Shaping a minibinder for a Porphyromonas helix-turn-helix transcriptional regulator

The site on this target, a helix-turn-helix transcriptional regulator from Porphyromonas, mixes oily side chains with acidic and basic ones. A binder has to cover the nonpolar surface without stranding nearby charges away from water or a partner.

Target: MTTILIQENSVLSNVVRQHVILLPMLNRFGIRLGLGDKSMKAVCEEKGIDIESFLHIANSYIDPSYLKKVRLSPFYPQMMADYLARTNAFYIDAQIPNIEVHMSPLLRDSNDNPSLKLLSRFLGEFKELLLKRIAYDTEVLLPHFRALNERLGQDIKRITLGTPSEETTDKSEELISDIQEVMIKHLSGEFNDNLSYAVLFSLVMIEKDLACNNRLRRRLFFPMLRAMEAELGVEHIK

Starting binder, 82 residues: SRLDELFERALELLMKFVANGDEDDAREFLIVMIEFAEEAGDGSDDQDDLEEAAREMKDNGDFSESPIISLFLRLLRLFRRS

Here is the predicted structure of the unmutated complex.
Amino acid sequence: MTTILIQENSVLSNVVRQHVILLPMLNRFGIRLGLGDKSMKAVCEEKGIDIESFLHIANSYIDPSYLKKVRLSPFYPQMMADYLARTNAFYIDAQIPNIEVHMSPLLRDSNDNPSLKLLSRFLGEFKELLLKRIAYDTEVLLPHFRALNERLGQDIKRITLGTPSEETTDKSEELISDIQEVMIKHLSGEFNDNLSYAVLFSLVMIEKDLACNNRLRRRLFFPMLRAMEAELGVEHIK
Amino acid sequence: SRLDELFERALELLMKFVANGDEDDAREFLIVMIEFAEEAGDGSDDQDDLEEAAREMKDNGDFSESPIISLFLRLLRLFRRS
Repeated sequence: MTTILIQENSVLSNVVRQHVILLPMLNRFGIRLGLGDKSMKAVCEEKGIDIESFLHIANSYIDPSYLKKVRLSPFYPQMMADYLARTNAFYIDAQIPNIEVHMSPLLRDSNDNPSLKLLSRFLGEFKELLLKRIAYDTEVLLPHFRALNERLGQDIKRITLGTPSEETTDKSEELISDIQEVMIKHLSGEFNDNLSYAVLFSLVMIEKDLACNNRLRRRLFFPMLRAMEAELGVEHIK
Repeated sequence: SRLDELFERALELLMKFVANGDEDDAREFLIVMIEFAEEAGDGSDDQDDLEEAAREMKDNGDFSESPIISLFLRLLRLFRRS
């Protein structure tokens, strides 16, 4: 079965209606609600966004196998570095706080519910894992990537992406799935239903975003980084 | 099933430990984790590593909350696969 891919003539409001999970990605490109009837092409032209790269990212959100099926050339390393940085900023500034803004009153109003105390601890573990990765990206990975990109200049055209190596599931992605399992099947005692739904919806949204971000990292960002390192004879950053 | 019962008991003990900090609940939690790992008996490295970690924590008597929570999350993944 084939997912219907987003195309340059797609009306962006219709795309959002069908795939609300794209909103964080759109925000990372400065595209906000109030879309009118504009096509993807029209919005990208107004914002100075490369339409081909934009469509690859957008379609990777709606089709998990998209990046396996398409030729990603030419490369736009600076755009990918900027996208990763904006993704990490959105986790810190919006998606983690969205979880917490609902979890805090859920816990506070539940009269020391042990099930919710445990849920709060699980969320703390998730936050710690994600923040550790974000800190590494900010302090080590992205500066390294940008330095290599600057050194390569026009030589970036010679770089060929190989297939990604076999990879285990990301620990933070596993954990957020486990937390959802606990919420759906194992919550007990008294608690505010609507706040619990708000927490769960926030987890689903960040999980979907994280899954797509992990696919982009695995199939595009890290293979590109490794090829850049090899071209310049630089040791792999760990 | 027996695995379901052990899982629910582990969860109950974890909730008590997180709420009250009683080391007896943490110790019993680790005993239940060991029983779960033995009952699941799939021979995987993940199952053996979980059982070994639970035994070491129980024997050493170091019942810090974060390591205990981490062990439960490993149990949860094993339970989801069984």

Every structure and outcome here reflects a computational model's picture of the interface, and none was measured. Each candidate modifies the incumbent, the best design so far, and is compared with it. All substitutions are in the binder.

1. What does R77L do in helix 4? Result: The predicted effect is negative, and the starting design stays. R77 forms salt bridges with target E174 and D178, whereas the leucine version cannot be placed reliably. Removing a positive charge beside two acids is the likely cost.

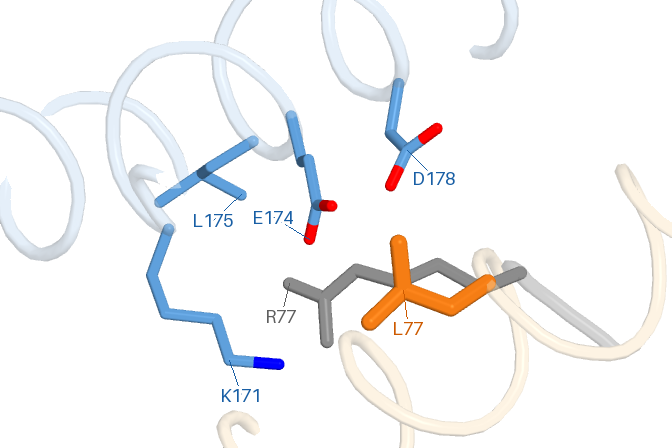
R77L near target K171, E174, L175 and D178, with the old side chain gray, the new one orange and target residues blue. The close-ups each come from a single predicted structure, whose polar contacts are dashed; the text counts only contacts that most of the models share.

2. How does L14W fare in helix 1? Result: It has a strongly negative predicted effect and is dropped. L14 rests against target L118, but with tryptophan the model finds no convincing arrangement. The double ring is probably too bulky for this space.

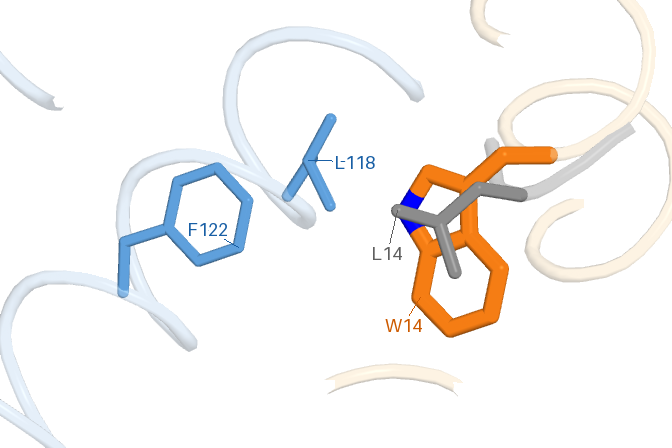
L14W with target L118 and F122.

3. What happens when E8Q in helix 1 accompanies R77L? Result: The prediction is strongly negative, so neither is kept. E8 only grazes target H186, R77 pairs with target E174 and D178, and the altered binder's placement is uncertain. Since R77L alone costs less, E8Q seems to add harm in this combination, though its faint contact does not explain why.

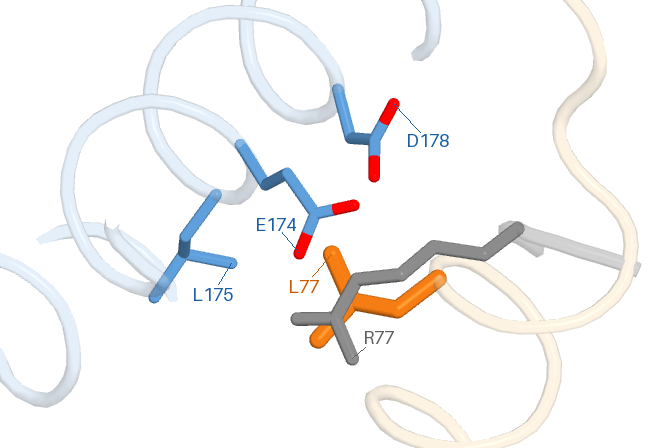
R77L with target E174, L175 and D178.

4. What follows from F7L in helix 1? Result: A negative effect is predicted, and F7 stays. Its ring lies against target H186, which leucine hardly reaches. A broad aromatic face appears to suit the histidine better than a smaller, branched group.

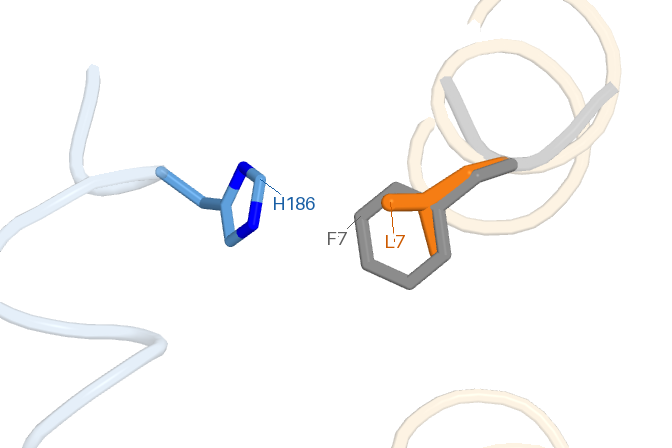
F7L with target H186.

5. How does A19V in helix 1 compare? Result: The predicted effect is neutral, leaving the incumbent in place. Alanine brushes target K117, while valine settles against target P114. This added nonpolar contact brings no evident advantage by itself.

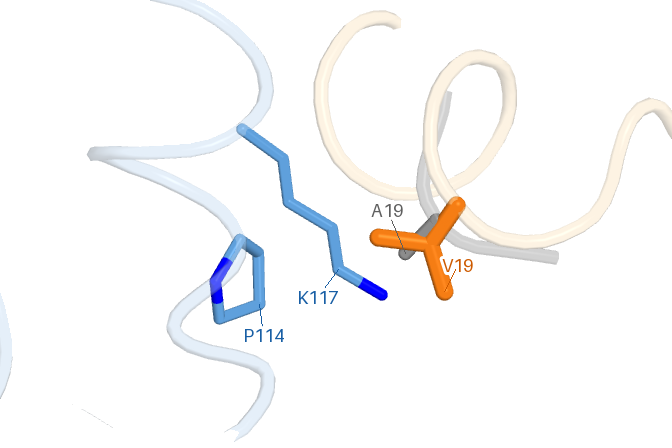
A19V with target P114 and K117.

6. What comes of L76F in helix 4? Result: The predicted effect is positive, and this candidate becomes the incumbent. Leucine meets target D178; phenylalanine keeps that contact and extends to target E181, V182 and H186. The larger ring plausibly covers surface that leucine leaves open, including the nonpolar valine.

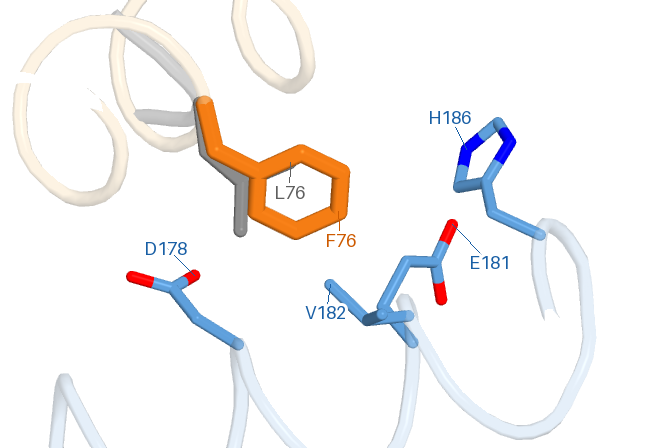
L76F with target D178, E181, V182 and H186.

7. What does E65P do in helix 4? Result: The prediction is negative, so E65 remains. Proline still touches target R121 but cannot form glutamate's salt bridge with it, and binder R80 loses its hydrogen bond to target S177. The missing charge pair is a likely cause, and proline may also strain the helix.

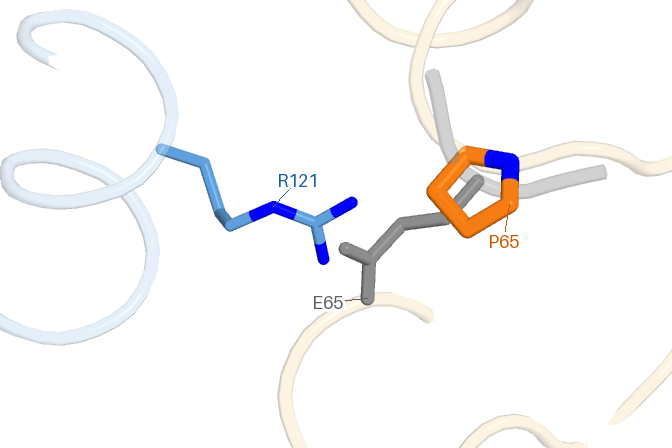
E65P with target R121.

8. How does F7Q fare in helix 1? Result: Its predicted effect is strongly negative, and it is set aside. Close contact with target H186 dwindles to a graze, and binder R80 loses its salt bridge to target E181. Both leucine and glutamine fall short of phenylalanine, suggesting that the ring matters and that polarity may add a further cost.

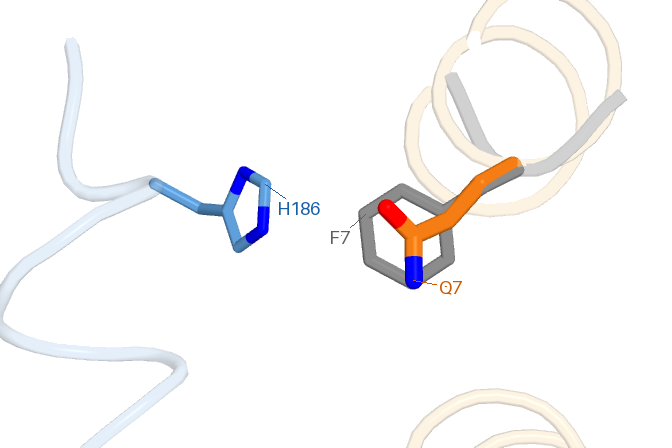
F7Q with target H186.

9. What happens with R80Y in helix 4? Result: The incumbent holds, as the predicted effect is negative. Arginine forms salt bridges with target D178 and E181 and a hydrogen bond with S177. Tyrosine instead leans on target K185 and hydrogen-bonds to H186, which loses contact with binder F76. These new interactions apparently cannot replace the charge pairing.

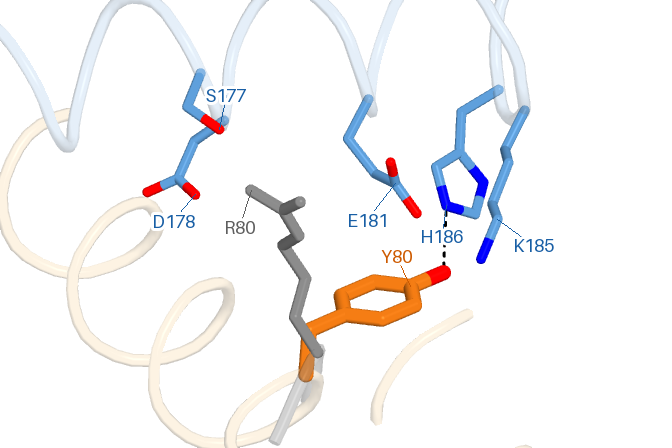
R80Y with target S177, D178, E181, K185 and H186.

10. What do M15E and A19V do together in helix 1? Result: The pair has a positive predicted effect, and both are carried forward. Like methionine, E15 lies against target P114, S115 and L118, while V19 firms up a marginal contact with P114. Binder R80 gains a hydrogen bond to the backbone of target S177, and binder V18 loses contact with target R121. A19V was neutral earlier, which hints at a role for glutamate, but M15E is never tested alone and the gain may need both.

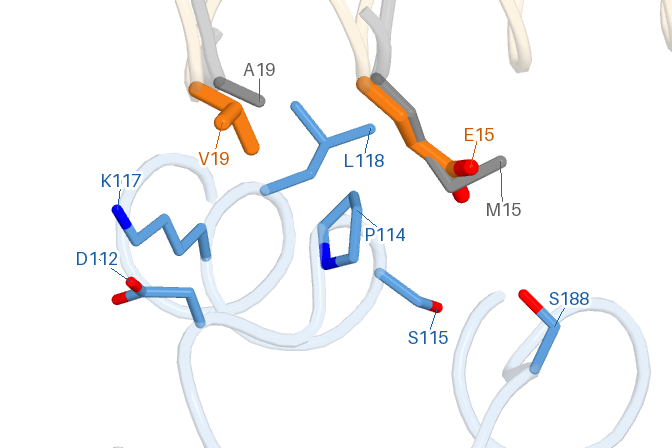
M15E and A19V with target D112, P114, S115, K117, L118 and S188.

11. How does L73F in helix 4 compare? Result: A positive effect is predicted, making this the incumbent. Both side chains touch target F122 and L175, but phenylalanine trades E125 for D178 and I179. Fuller coverage of this largely nonpolar patch seems to outweigh losses elsewhere: binder I69 leaves target R121, binder F76 leaves target H186, and R80 gives up its new backbone hydrogen bond.

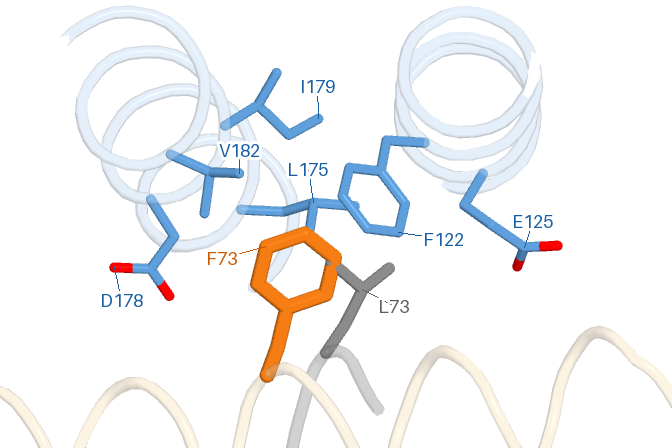
L73F with target F122, E125, L175, D178, I179 and V182.

12. What follows from D45A in helix 3? Result: The prediction is essentially unchanged, and D45 is retained. Neither side chain makes a lasting contact with the target, which probably explains why removing this charge matters little.

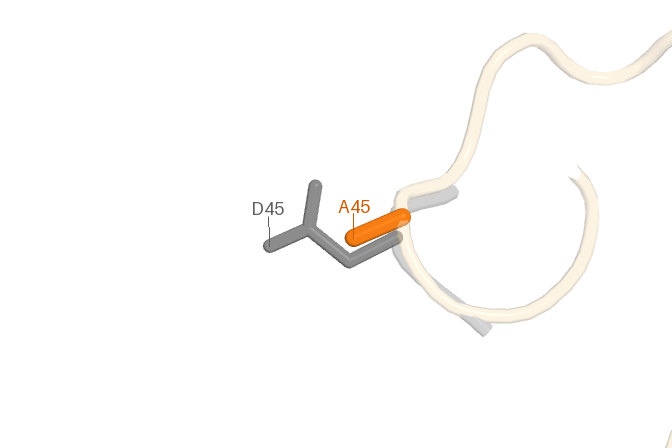
D45A, with no target residue close enough to draw.

13. What does L14Y do in helix 1? Result: The predicted effect is strongly negative, and leucine stays. L14 nestles against target L118 and F122, whereas tyrosine meets target P114 and hydrogen-bonds to its backbone as the binder shifts. Binder E15 loses target S115 and L118, binder V18 exchanges L118 for P114, and binder E65 gains a salt bridge to target K117. As with tryptophan, a large ring seems not to fit where leucine does.

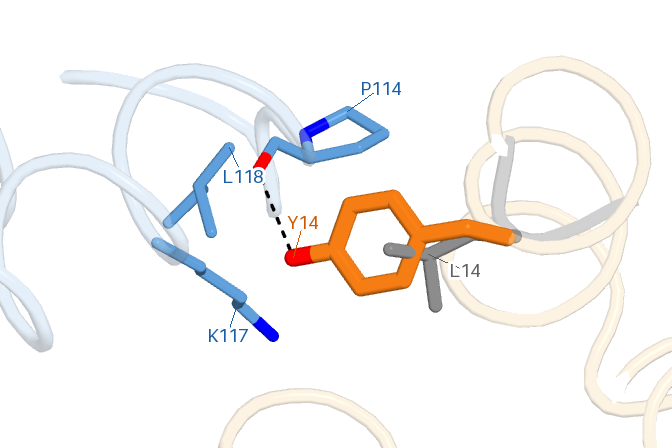
L14Y with target P114, K117 and L118, the old binder laid onto the new pose.

14. What comes of D46P in helix 3 with S70N in helix 4? Result: Together they have a neutral predicted effect, and neither is adopted. Neither position engages the target consistently, before or after. Binder R77 loses its snug fit against target D178, at no apparent cost.

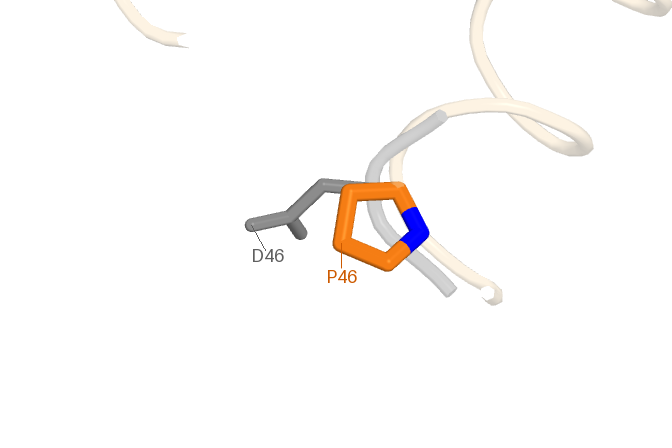
D46P, with no target residue near enough to show.

15. How does E15D fare in helix 1? Result: A strongly negative effect is predicted, so E15 remains. Glutamate spans target P114, S115 and L118, while aspartate reaches only P114. The charge is the same but the chain is one carbon shorter, so reach is the likely issue. Methionine, also long, makes the same contacts as glutamate.

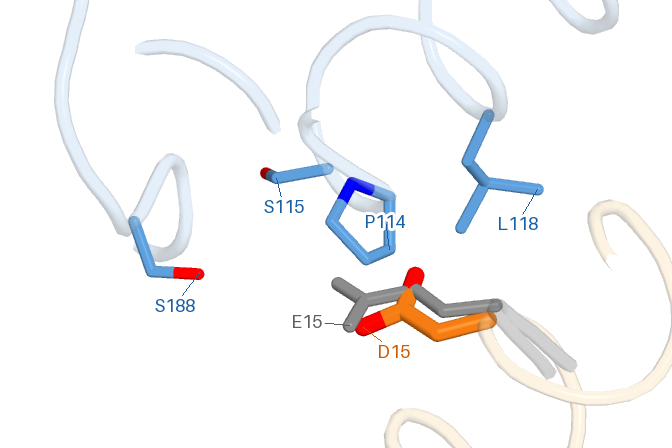
E15D with target P114, S115, L118 and S188.

The best design overall is candidate 11, carrying M15E, A19V, L73F and L76F. It is predicted to be far better than the start, and its interface is modelled with confidence.

Final binder: SRLDELFERALELLEKFVVNGDEDDAREFLIVMIEFAEEAGDGSDDQDDLEEAAREMKDNGDFSESPIISLFFRLFRLFRRS

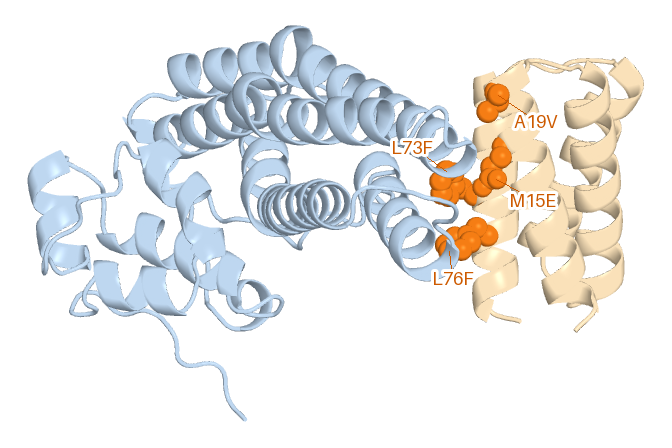
The final complex, with the target pale blue, the binder pale orange and side chains that differ from the start as orange spheres.

The predictions favor an interface carried by binder helices 1 and 4. On helix 1, they prefer aromatic F7 against target H186, compact L14 against target L118 and F122, and a long side chain at position 15 reaching target P114, S115 and L118, best seen as E15 together with V19. Binder L11 and V18 also make contact but are not varied.

On helix 4, they favor phenylalanine at 73 and 76, reaching target I179 and V182 respectively. Complementary charges flank these rings: binder E65 pairs with target R121, and binder R77 and R80 with the target's acidic E174, D178 and E181. Binder S66, I69 and F72 add untested contacts around target F122 and E125.

The predictions argue against large rings at 14, losing the ring at 7, shortening 15, or removing the charges at 65, 77 and 80. The substitutions tried at noncontacting positions 45, 46 and 70 offer no predicted gain.